# Mutating a nanobody against an HPt domain-containing protein

The nanobody covers a mostly helical surface of an HPt domain-containing protein from Chromatiaceae, where arginines, aspartates and glutamines lie among nonpolar side chains. Every structure and binding outcome here is computed rather than measured.

Target sequence: MTTADIKAIHDPDLALARAGGRADVRDGTLIGLLDLLDDPTRGGLLLDVDRYSRETAVCREAAHRAVGVARQAATPQLEALLVALEEALAAGDLAAAARWGQRLPAAVEAVCTVLGGNGSSGQMSD

Starting nanobody: EVQLLESGGGEVQPGGSLRLSCAASGFTLSSYYMSWYRQAPGKQREWVSTIFSSGSTNYAESVKGRFTISRDNAKNTLYLQMSSLRAEDTAVYYCATEKPPDSVLDLLDFIEYWGQGTLVTVKP

Predicted starting complex, target first:
């Protein structure tokens, strides 16, 4: 992946600026985003598109909150997917909601991969 | 290339039934979601029903309990079983899906595939 491709997934300079120059806040915001989307009782329900029709209002509100955190964390691709999902849920367009929601797991994994420091799918650490 | 071809439309009396088919080619139907939409003369296209890759289904309130979406993966075909038809169900019915993203870099891309539609007329 190019540098531009990586910044579309997570832009660490923009994230640092949004964190007021504090790397601990930047890192904590990104970890908090991933924790939010891993927890089915908060944002993690968004990864299960079958819930959208049964719990539309709850999913819409979760999407709205996740947009804000993704924006703060400077994850533009994930933010854009969440915006599209929130808009579809607000319109009652459940097919469009499923369209964007089905892509969320791949977008989250892309963020995890970029944080691993090589831009590939994998388990790289240290 | 992706193609969707609807069939099974026709004229029917109120209270009658029809089954619509959508033959898909150029992709595997079970790998993604598929939807039915309809458009009555002079109205905006409206969503009717969706079946997900998991097999789960949902429906617009106006058709719930009367319409059933299903698929036959061996025939790569989507179905809409319509019963208790009403005059307000008169419309051109379309099946639709989107091209699945090829990679993580395509997650924001959106290309829709639509059939040409099949007309359902419910007599007054």
């Amino acid at each position: 992946m190019t540098t531009a491709d990586i910044k579309a997934i997570h832009d660490p300079d923009l994230a640092l600026a949004r964190a007021g120059g504090r790397a601990d806040v930047r890192d904590g915001t990104l970890i908090g985003l991933l924790d939010l989307l891993d927890d089915p009782t908060r944002g993690g329900l968004l990864l299960d598109v079958d819930r959208y029709s049964r719990e539309t209002a709850v999913c819409r509100e979760a999407a709205h909150r996740a947009v804000g955190v993704a924006r703060q964390a400077a994850t533009p691709q994930l933010e854009a997917l969440l915006v599209a999902l929130e808009e579809a849920l607000a319109a009652g367009d459940l097919a469009a909601a499923a369209r964007w929601g089905q892509r969320l797991p791949a977008a989250v994994e892309a963020v995890c991969t970029v944080l691993g420091g090589n831009g590939s799918s994998g388990q790289m650490s240290d | 290339e992706v193609q969707l071809l609807e069939s099974g439309g026709g004229e029917v009396q109120p209270g009658g039934s029809l089954r619509l088919s959508c033959a898909a080619s150029g992709f595997t139907l079970s790998s993604y979601y598929m939807s039915w939409y309809r458009q009555a003369p002079g109205k905006q296209r409206e969503w009717v029903s969706t079946i997900f890759s998991s097999g789960s289904t949902n429906y617009a309130e106006s058709v719930k309990g009367r319409f059933t979406i299903s698929r036959d993966n061996a025939k790569n075909t989507l179905y809409l079983q319509m019963s208790s038809l009403r005059a307000e169900d008169t419309a051109v019915y379309y099946c639709a899906t989107e091209k699945p993203p090829d990679s993580v870099l395509d997650l924001l891309d959106f290309i829709e595939y639509w059939g040409q539609g099949t007309l359902v007329t419910v007599k007054p």

Numbering runs sequentially along each chain, without an antibody scheme. Each mutant is made from and compared with the baseline, the best design so far. All mutations are in the binder.

## Arginine in place of Tyr33, isoleucine in place of Phe52

In which direction do these mutations shift affinity?

Prediction: Downward; affinity likely drops. Tyr33 hydrogen-bonds to target Arg99 and touches Gln102, while binder Phe52 rests on target Val49 and Ala98. The mutant cannot be placed reliably, so repulsion between Arg33 and target Arg99 is only a possibility.

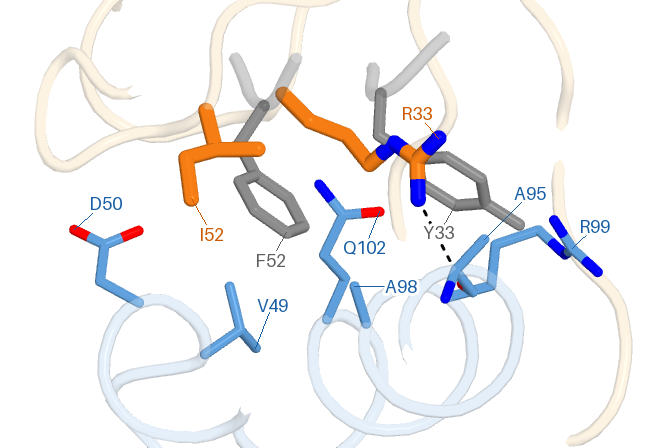
Arginine and isoleucine (orange) replace Tyr33 and Phe52 (gray) near target Val49, Arg99 and Gln102 (blue). Throughout, dashed lines are the polar contacts of just the one model drawn; the description keeps to bonds found in a majority of the models.

## Arginine in place of Tyr32, glycine in place of Leu108

How would you describe their impact on binding?

Prediction: Negative, most likely. Tyr32 meets target Gln102, and Leu108 covers target Gln77, Ala80 and Leu81. No dependable pose emerges. Glycine would strip away that nonpolar cover, but either mutation could be responsible.

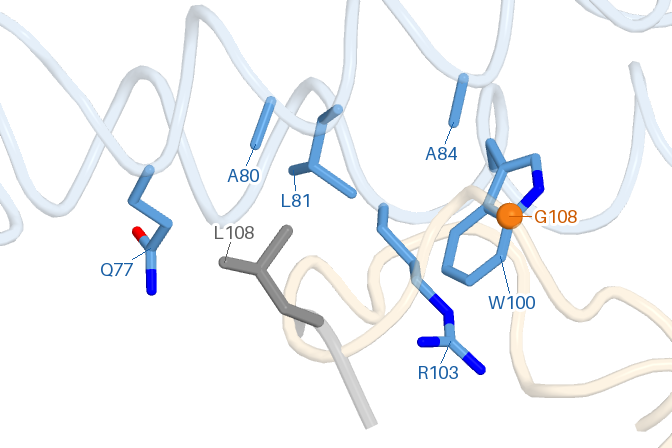
Glycine replaces Leu108, overlaid on the baseline pose near target Gln77, Ala80 and Leu81.

## Isoleucine in place of Tyr33, aspartate in place of Glu98

Is the binder improved by this pair?

Prediction: It appears so, and this mutant becomes the baseline. Ile33 gives up target Arg99 and lies against Ala98 and Gln102. Binder Asp98 loses the salt bridge to target Arg99, keeps the one to Arg103 and adds a backbone hydrogen bond to Gln102. Binder Phe52 also reaches target Asp50. Shorter side chains may allow a closer fit, though neither earns credit alone.

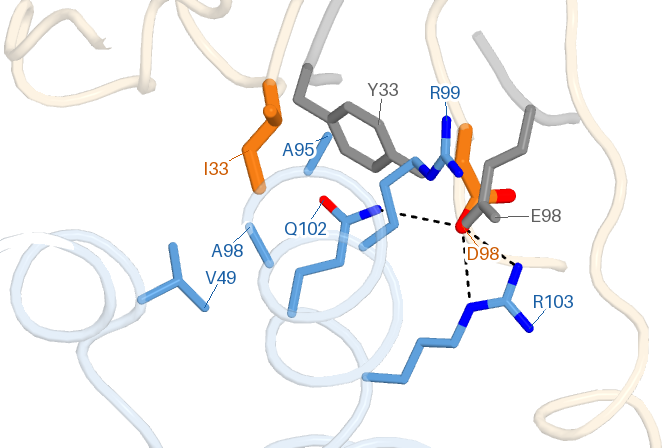
Isoleucine and aspartate replace Tyr33 and Glu98 near target Ala98, Arg99, Gln102 and Arg103.

## Tyrosine in place of Ile33, glutamate in place of Asp98, proline in place of Phe110

Is this mutant likely to gain or lose affinity?

Prediction: Likely to lose a great deal. This is the starting design plus Pro110, and its pose is uncertain. Beyond the undoing of the previous gain, losing Phe110's ring against target Arg99 and constraining CDR3 with proline probably both hurt.

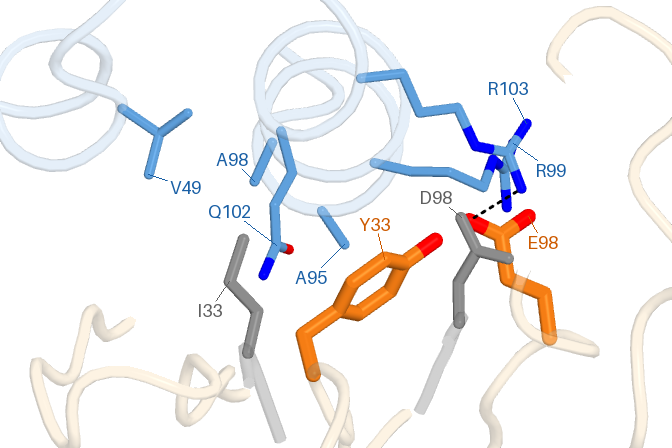
Tyrosine and glutamate replace Ile33 and Asp98 near target Arg99, Gln102 and Arg103.

## Alanine in place of Ser54

How would this mutation change the interaction?

Prediction: It would weaken it. Ser54 hydrogen-bonds to target Asp50, whereas alanine finds no lasting partner. Binder Ile33 and Phe52 also slip off target Ala98 and Asp50. The missing hydroxyl apparently outweighs a new backbone hydrogen bond between binder Lys99 and target Arg103.

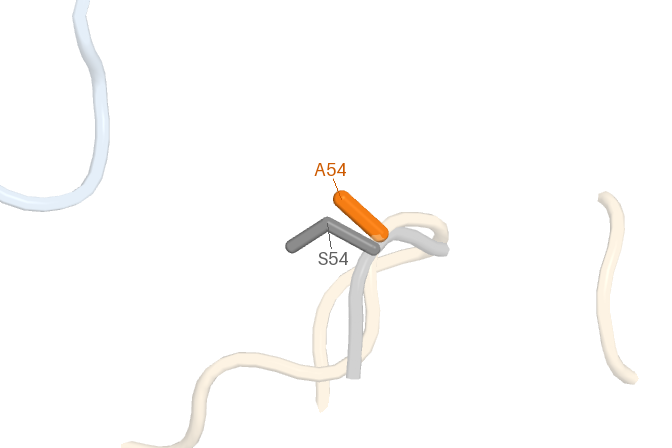
Alanine replaces Ser54, with the baseline overlaid on the mutant's pose.

## Lysine in place of Asp109, glutamine in place of Glu112

Which way does this pair shift affinity?

Prediction: Neither direction; affinity is likely unchanged, and the baseline stays. Lys109 keeps the backbone hydrogen bond to target Arg103 despite the charge reversal. Gln112 loses the salt bridge to target Arg99, but binder Asp98 switches its own bridge from Arg103 to Arg99, perhaps compensating.

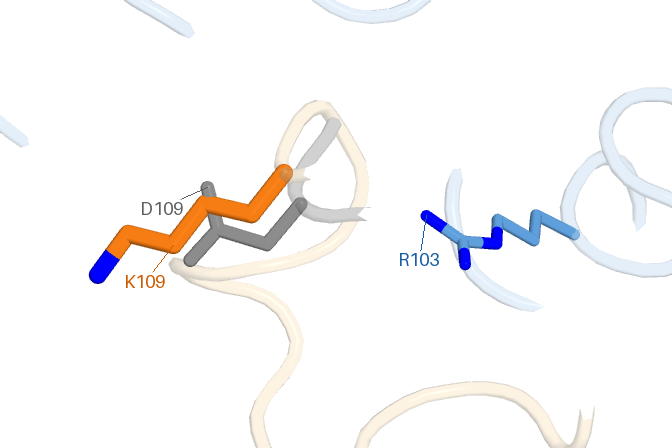
Lysine replaces Asp109 beside target Arg103.

## Phenylalanine in place of Val104, glutamate in place of Leu107

What impact do these mutations have on binding?

Prediction: Strongly negative, most likely. Val104 makes a backbone hydrogen bond to target Gln77, and Leu107 nestles against target Gln77, Ala106 and Ala107. Burying a charge there could be costly, although the mutant has no trustworthy pose to confirm it.

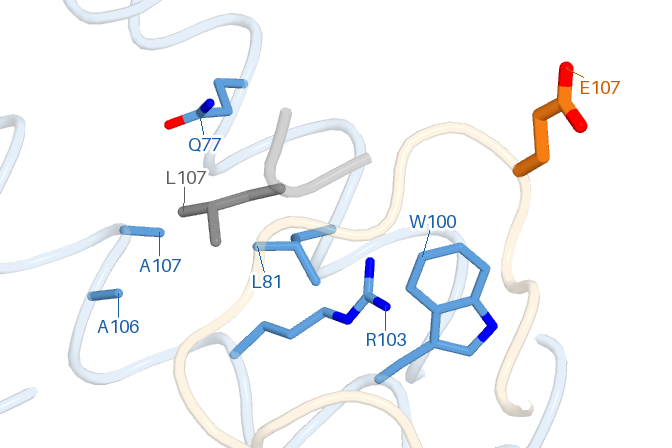
Glutamate replaces Leu107, overlaid on the baseline pose near target Gln77, Ala106 and Ala107.

## Leucine in place of Phe52, phenylalanine in place of Lys99

Do these mutations improve the binder?

Prediction: It appears not; modelled binding worsens sharply. Phe52 contacts target Val49, Asp50 and Ala98, while binder Lys99 has no consistent partner. With the mutant's placement unresolved, contacts cannot assign blame.

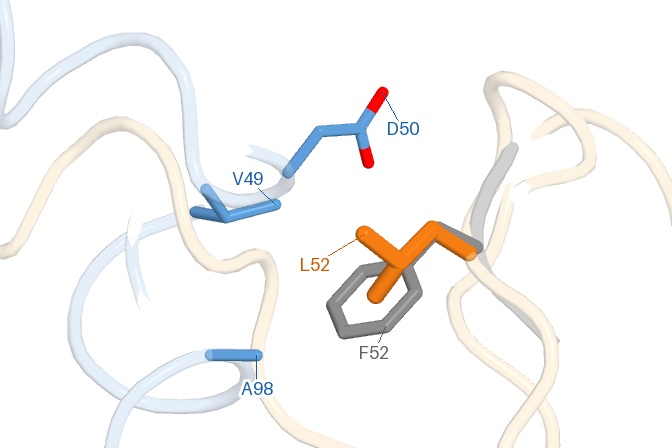
Leucine replaces Phe52, overlaid on the baseline pose near target Val49, Asp50 and Ala98.

## Leucine in place of Phe52, asparagine in place of Ile111, glutamine in place of Glu112

Should this mutant gain or lose affinity?

Prediction: Likely to gain, and all three mutations join the baseline. Leu52 holds target Val49 and Asp50 but releases Ala98. Asn111, like isoleucine, only grazes target Arg103. Gln112 forfeits the salt bridge to target Arg99, and binder Phe110 leaves target Trp100. These losses do not explain the gain.

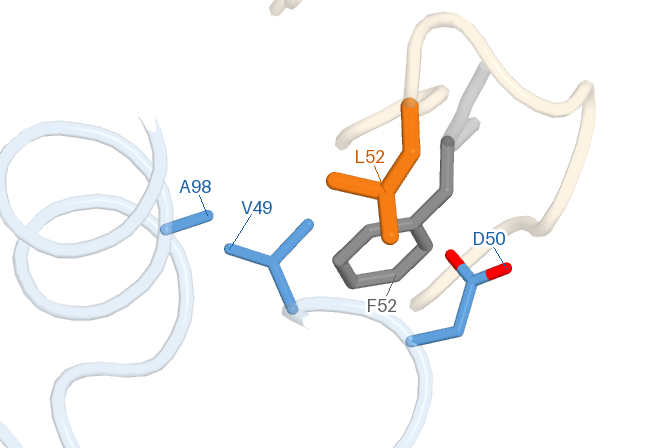
Leucine replaces Phe52 near target Val49, Asp50 and Ala98.

## Valine in place of Ile33, threonine in place of Ser54, isoleucine in place of Asp98

How would this trio change the interaction?

Prediction: It would weaken it greatly, leaving no credible pose. Ile33 touches target Ala98 and Gln102, Ser54 bonds to target Asp50, and Asp98 pairs with target Arg99. Removing that acid is a plausible cause, but it is not tested alone.

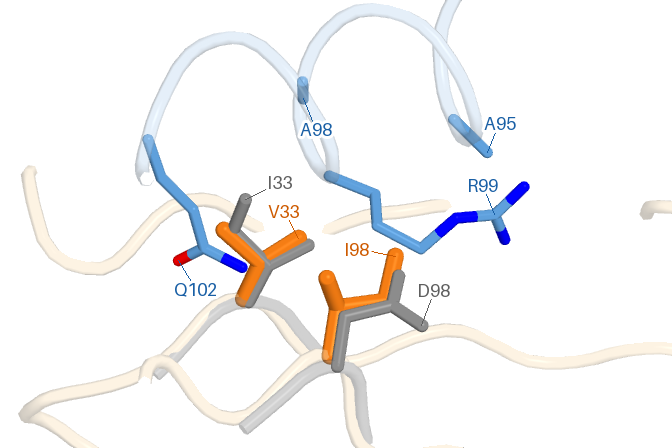
Valine and isoleucine replace Ile33 and Asp98, overlaid on the baseline pose near target Arg99 and Gln102.

## Phenylalanine in place of Lys99

In which direction does this mutation move affinity?

Prediction: Downward; affinity likely drops steeply. Lys99 merely brushes target Arg103, and the mutant's pose is unclear, so contacts offer little explanation. The ring may disturb CDR3's shape, which could also account for the earlier loss when it accompanies Leu52.

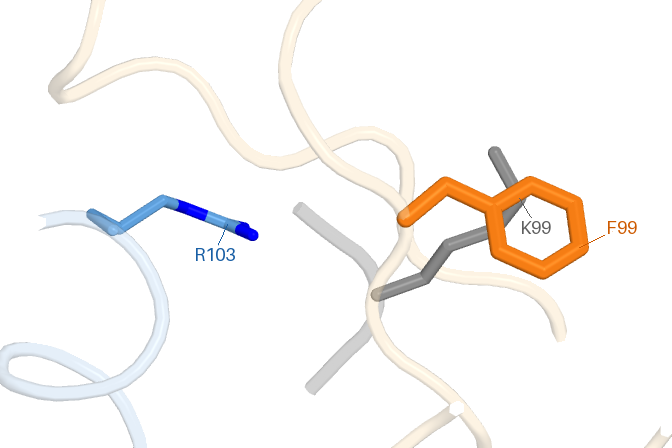
Phenylalanine replaces Lys99 near target Arg103.

## Aspartate in place of Asn58, threonine in place of Asp109

How would you describe this pair's impact on binding?

Prediction: Negative, most likely. Asn58 hydrogen-bonds to target Ser53, whereas Asp58 only skims target Leu94. Thr109 retains the backbone bond to target Arg103, so suspicion leans toward position 58.

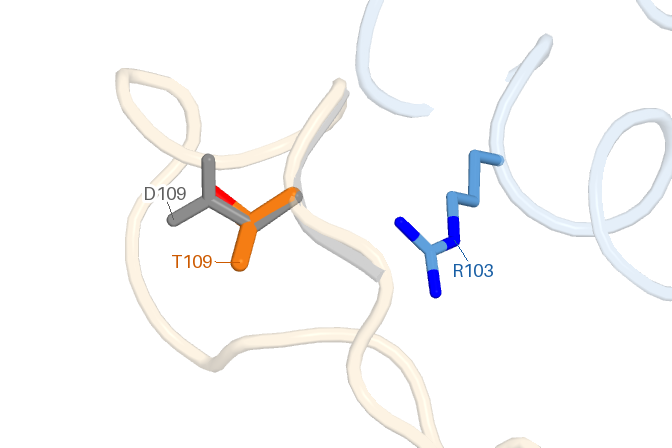
Threonine replaces Asp109 beside target Arg103.

## Valine in place of Ile33, glutamine in place of Asn111

Is the binder improved by these mutations?

Prediction: It appears not; expected binding worsens. Val33 keeps target Ala98 but loses Gln102, which binder Pro100 also leaves. Gln111 stays marginal to target Arg103, and binder Phe110 regains target Trp100. Valine may be too short, though its effect is not isolated.

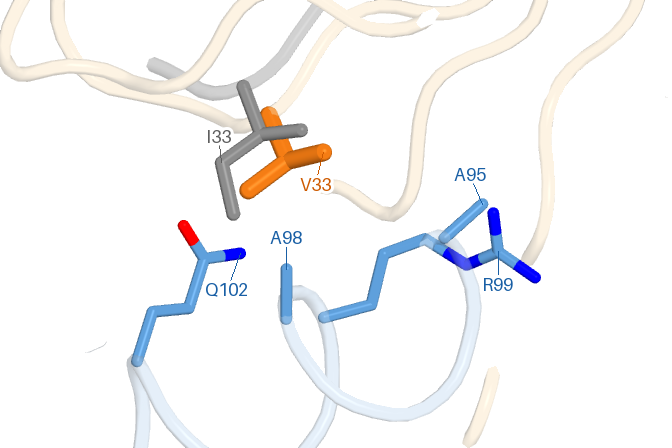
Valine replaces Ile33 near target Ala98 and Gln102.

## Proline in place of Ser53

Is this mutant likely to gain or lose affinity?

Prediction: Likely to gain, and it becomes the baseline. Neither residue at binder position 53 steadily touches the target, so contacts give no reason. Proline may stiffen CDR2, presenting Ser54 and Ser56 to target Asp50.

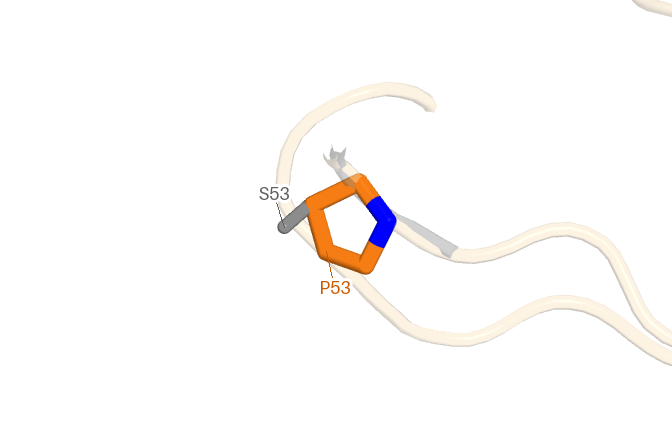
Proline replaces the binder's Ser53.

## Tyrosine in place of Leu52

How would this mutation alter the interaction?

Prediction: It would weaken it. Tyr52 adds target Ala98 to leucine's contacts with Val49 and Asp50, but binder Asn58 loses its hydrogen bond to target Ser53. The larger ring may nudge CDR2 out of position.

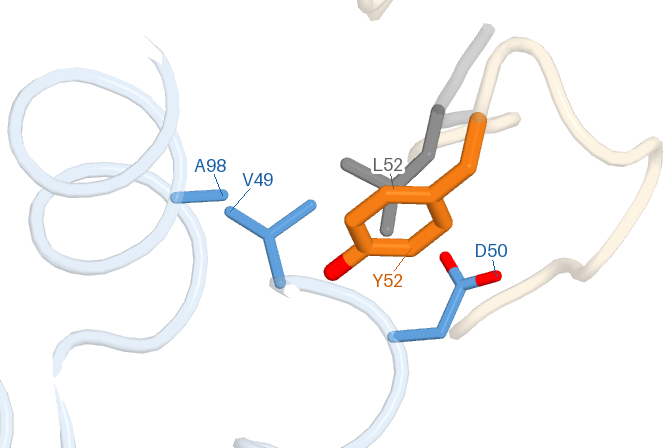
Tyrosine replaces Leu52 near target Val49, Asp50 and Ala98.

## Phenylalanine in place of Asn58, threonine in place of Asp98, phenylalanine in place of Leu105

Which way do these mutations shift affinity?

Prediction: Downward; affinity likely plunges. Asn58 bonds to target Ser53, Asp98 bridges to target Arg99, and Leu105 leans on target Met1 and Asp5. No convincing pose results. Sacrificing polar partnerships may matter, but so may the added bulk.

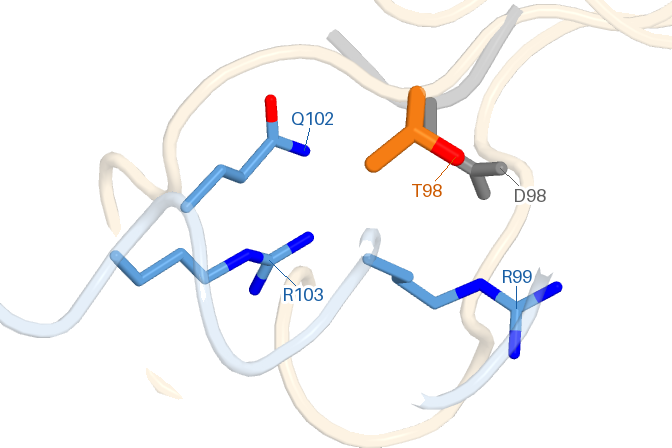
Threonine replaces Asp98, overlaid on the baseline pose near target Arg99, Gln102 and Arg103.

## Alanine in place of Asp109, proline in place of Asn111

What is this pair's impact on binding?

Prediction: Strongly negative, most likely. Ala109 preserves the backbone bond to target Arg103, position 111 still hardly reaches that arginine, and binder Asp98 even gains a salt bridge to it. Contacts do not account for the loss; proline may strain CDR3.

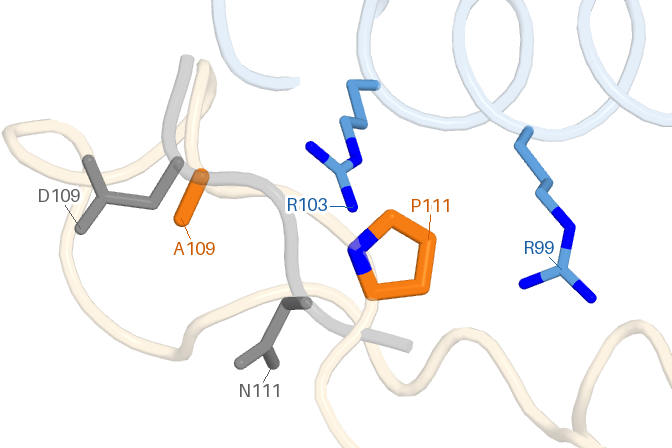
Alanine and proline replace Asp109 and Asn111 near target Arg99 and Arg103.

## Threonine in place of Ile33, aspartate in place of Phe110

Does this pair improve the binder?

Prediction: It appears not; computed binding worsens. Thr33 trades packing for hydrogen bonds to target Gln102, and Asp110 trades packing on target Arg99 for a salt bridge. Meanwhile, binder Asp98 loses its own bridge to Arg99, and binder Asn58 releases target Ser53. The new polar contacts seem a poor exchange.

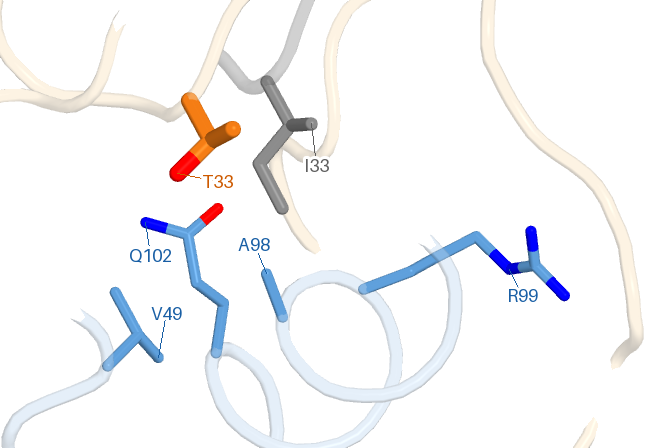
Threonine replaces Ile33 near target Ala98 and Gln102.

## The resulting design and the target's preferences

The best design carries Ile33, Leu52, Pro53, Asp98, Asn111 and Gln112. It is predicted to bind far better than the start, with moderate confidence in its interface.

Final sequence: EVQLLESGGGEVQPGGSLRLSCAASGFTLSSYIMSWYRQAPGKQREWVSTILPSGSTNYAESVKGRFTISRDNAKNTLYLQMSSLRAEDTAVYYCATDKPPDSVLDLLDFNQYWGQGTLVTVKP

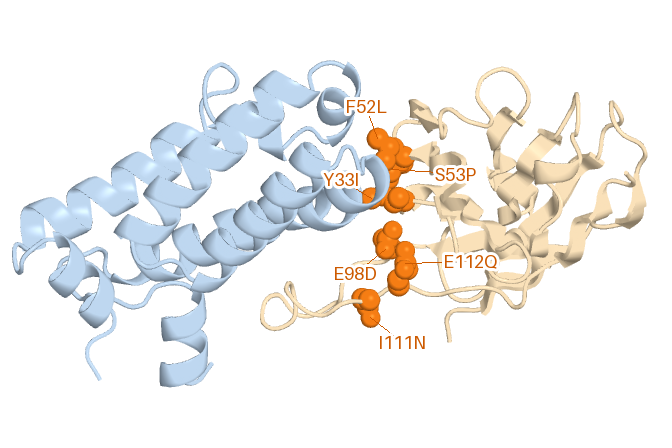
The final complex shows the target in pale blue, the binder in pale orange and mutated side chains as orange spheres.

The predictions favor medium-sized nonpolar side chains at binder positions 33 and 52, and a short acid at 98 facing the target's arginines. In CDR2, they favor proline at 53, serines at 54 and 56 for target Asp50, and asparagine at 58 for target Ser53. In CDR3, Leu105, Leu107, Leu108 and Phe110 supply packing, while positions 104, 107 and 109 make backbone hydrogen bonds.

Single mutations argue against alanine at 54, tyrosine at 52 and phenylalanine at 99. Combined mutations argue, less certainly, against removing the acid at 98, replacing CDR3's nonpolar anchors with acids or glycine, and placing proline at 110 or 111.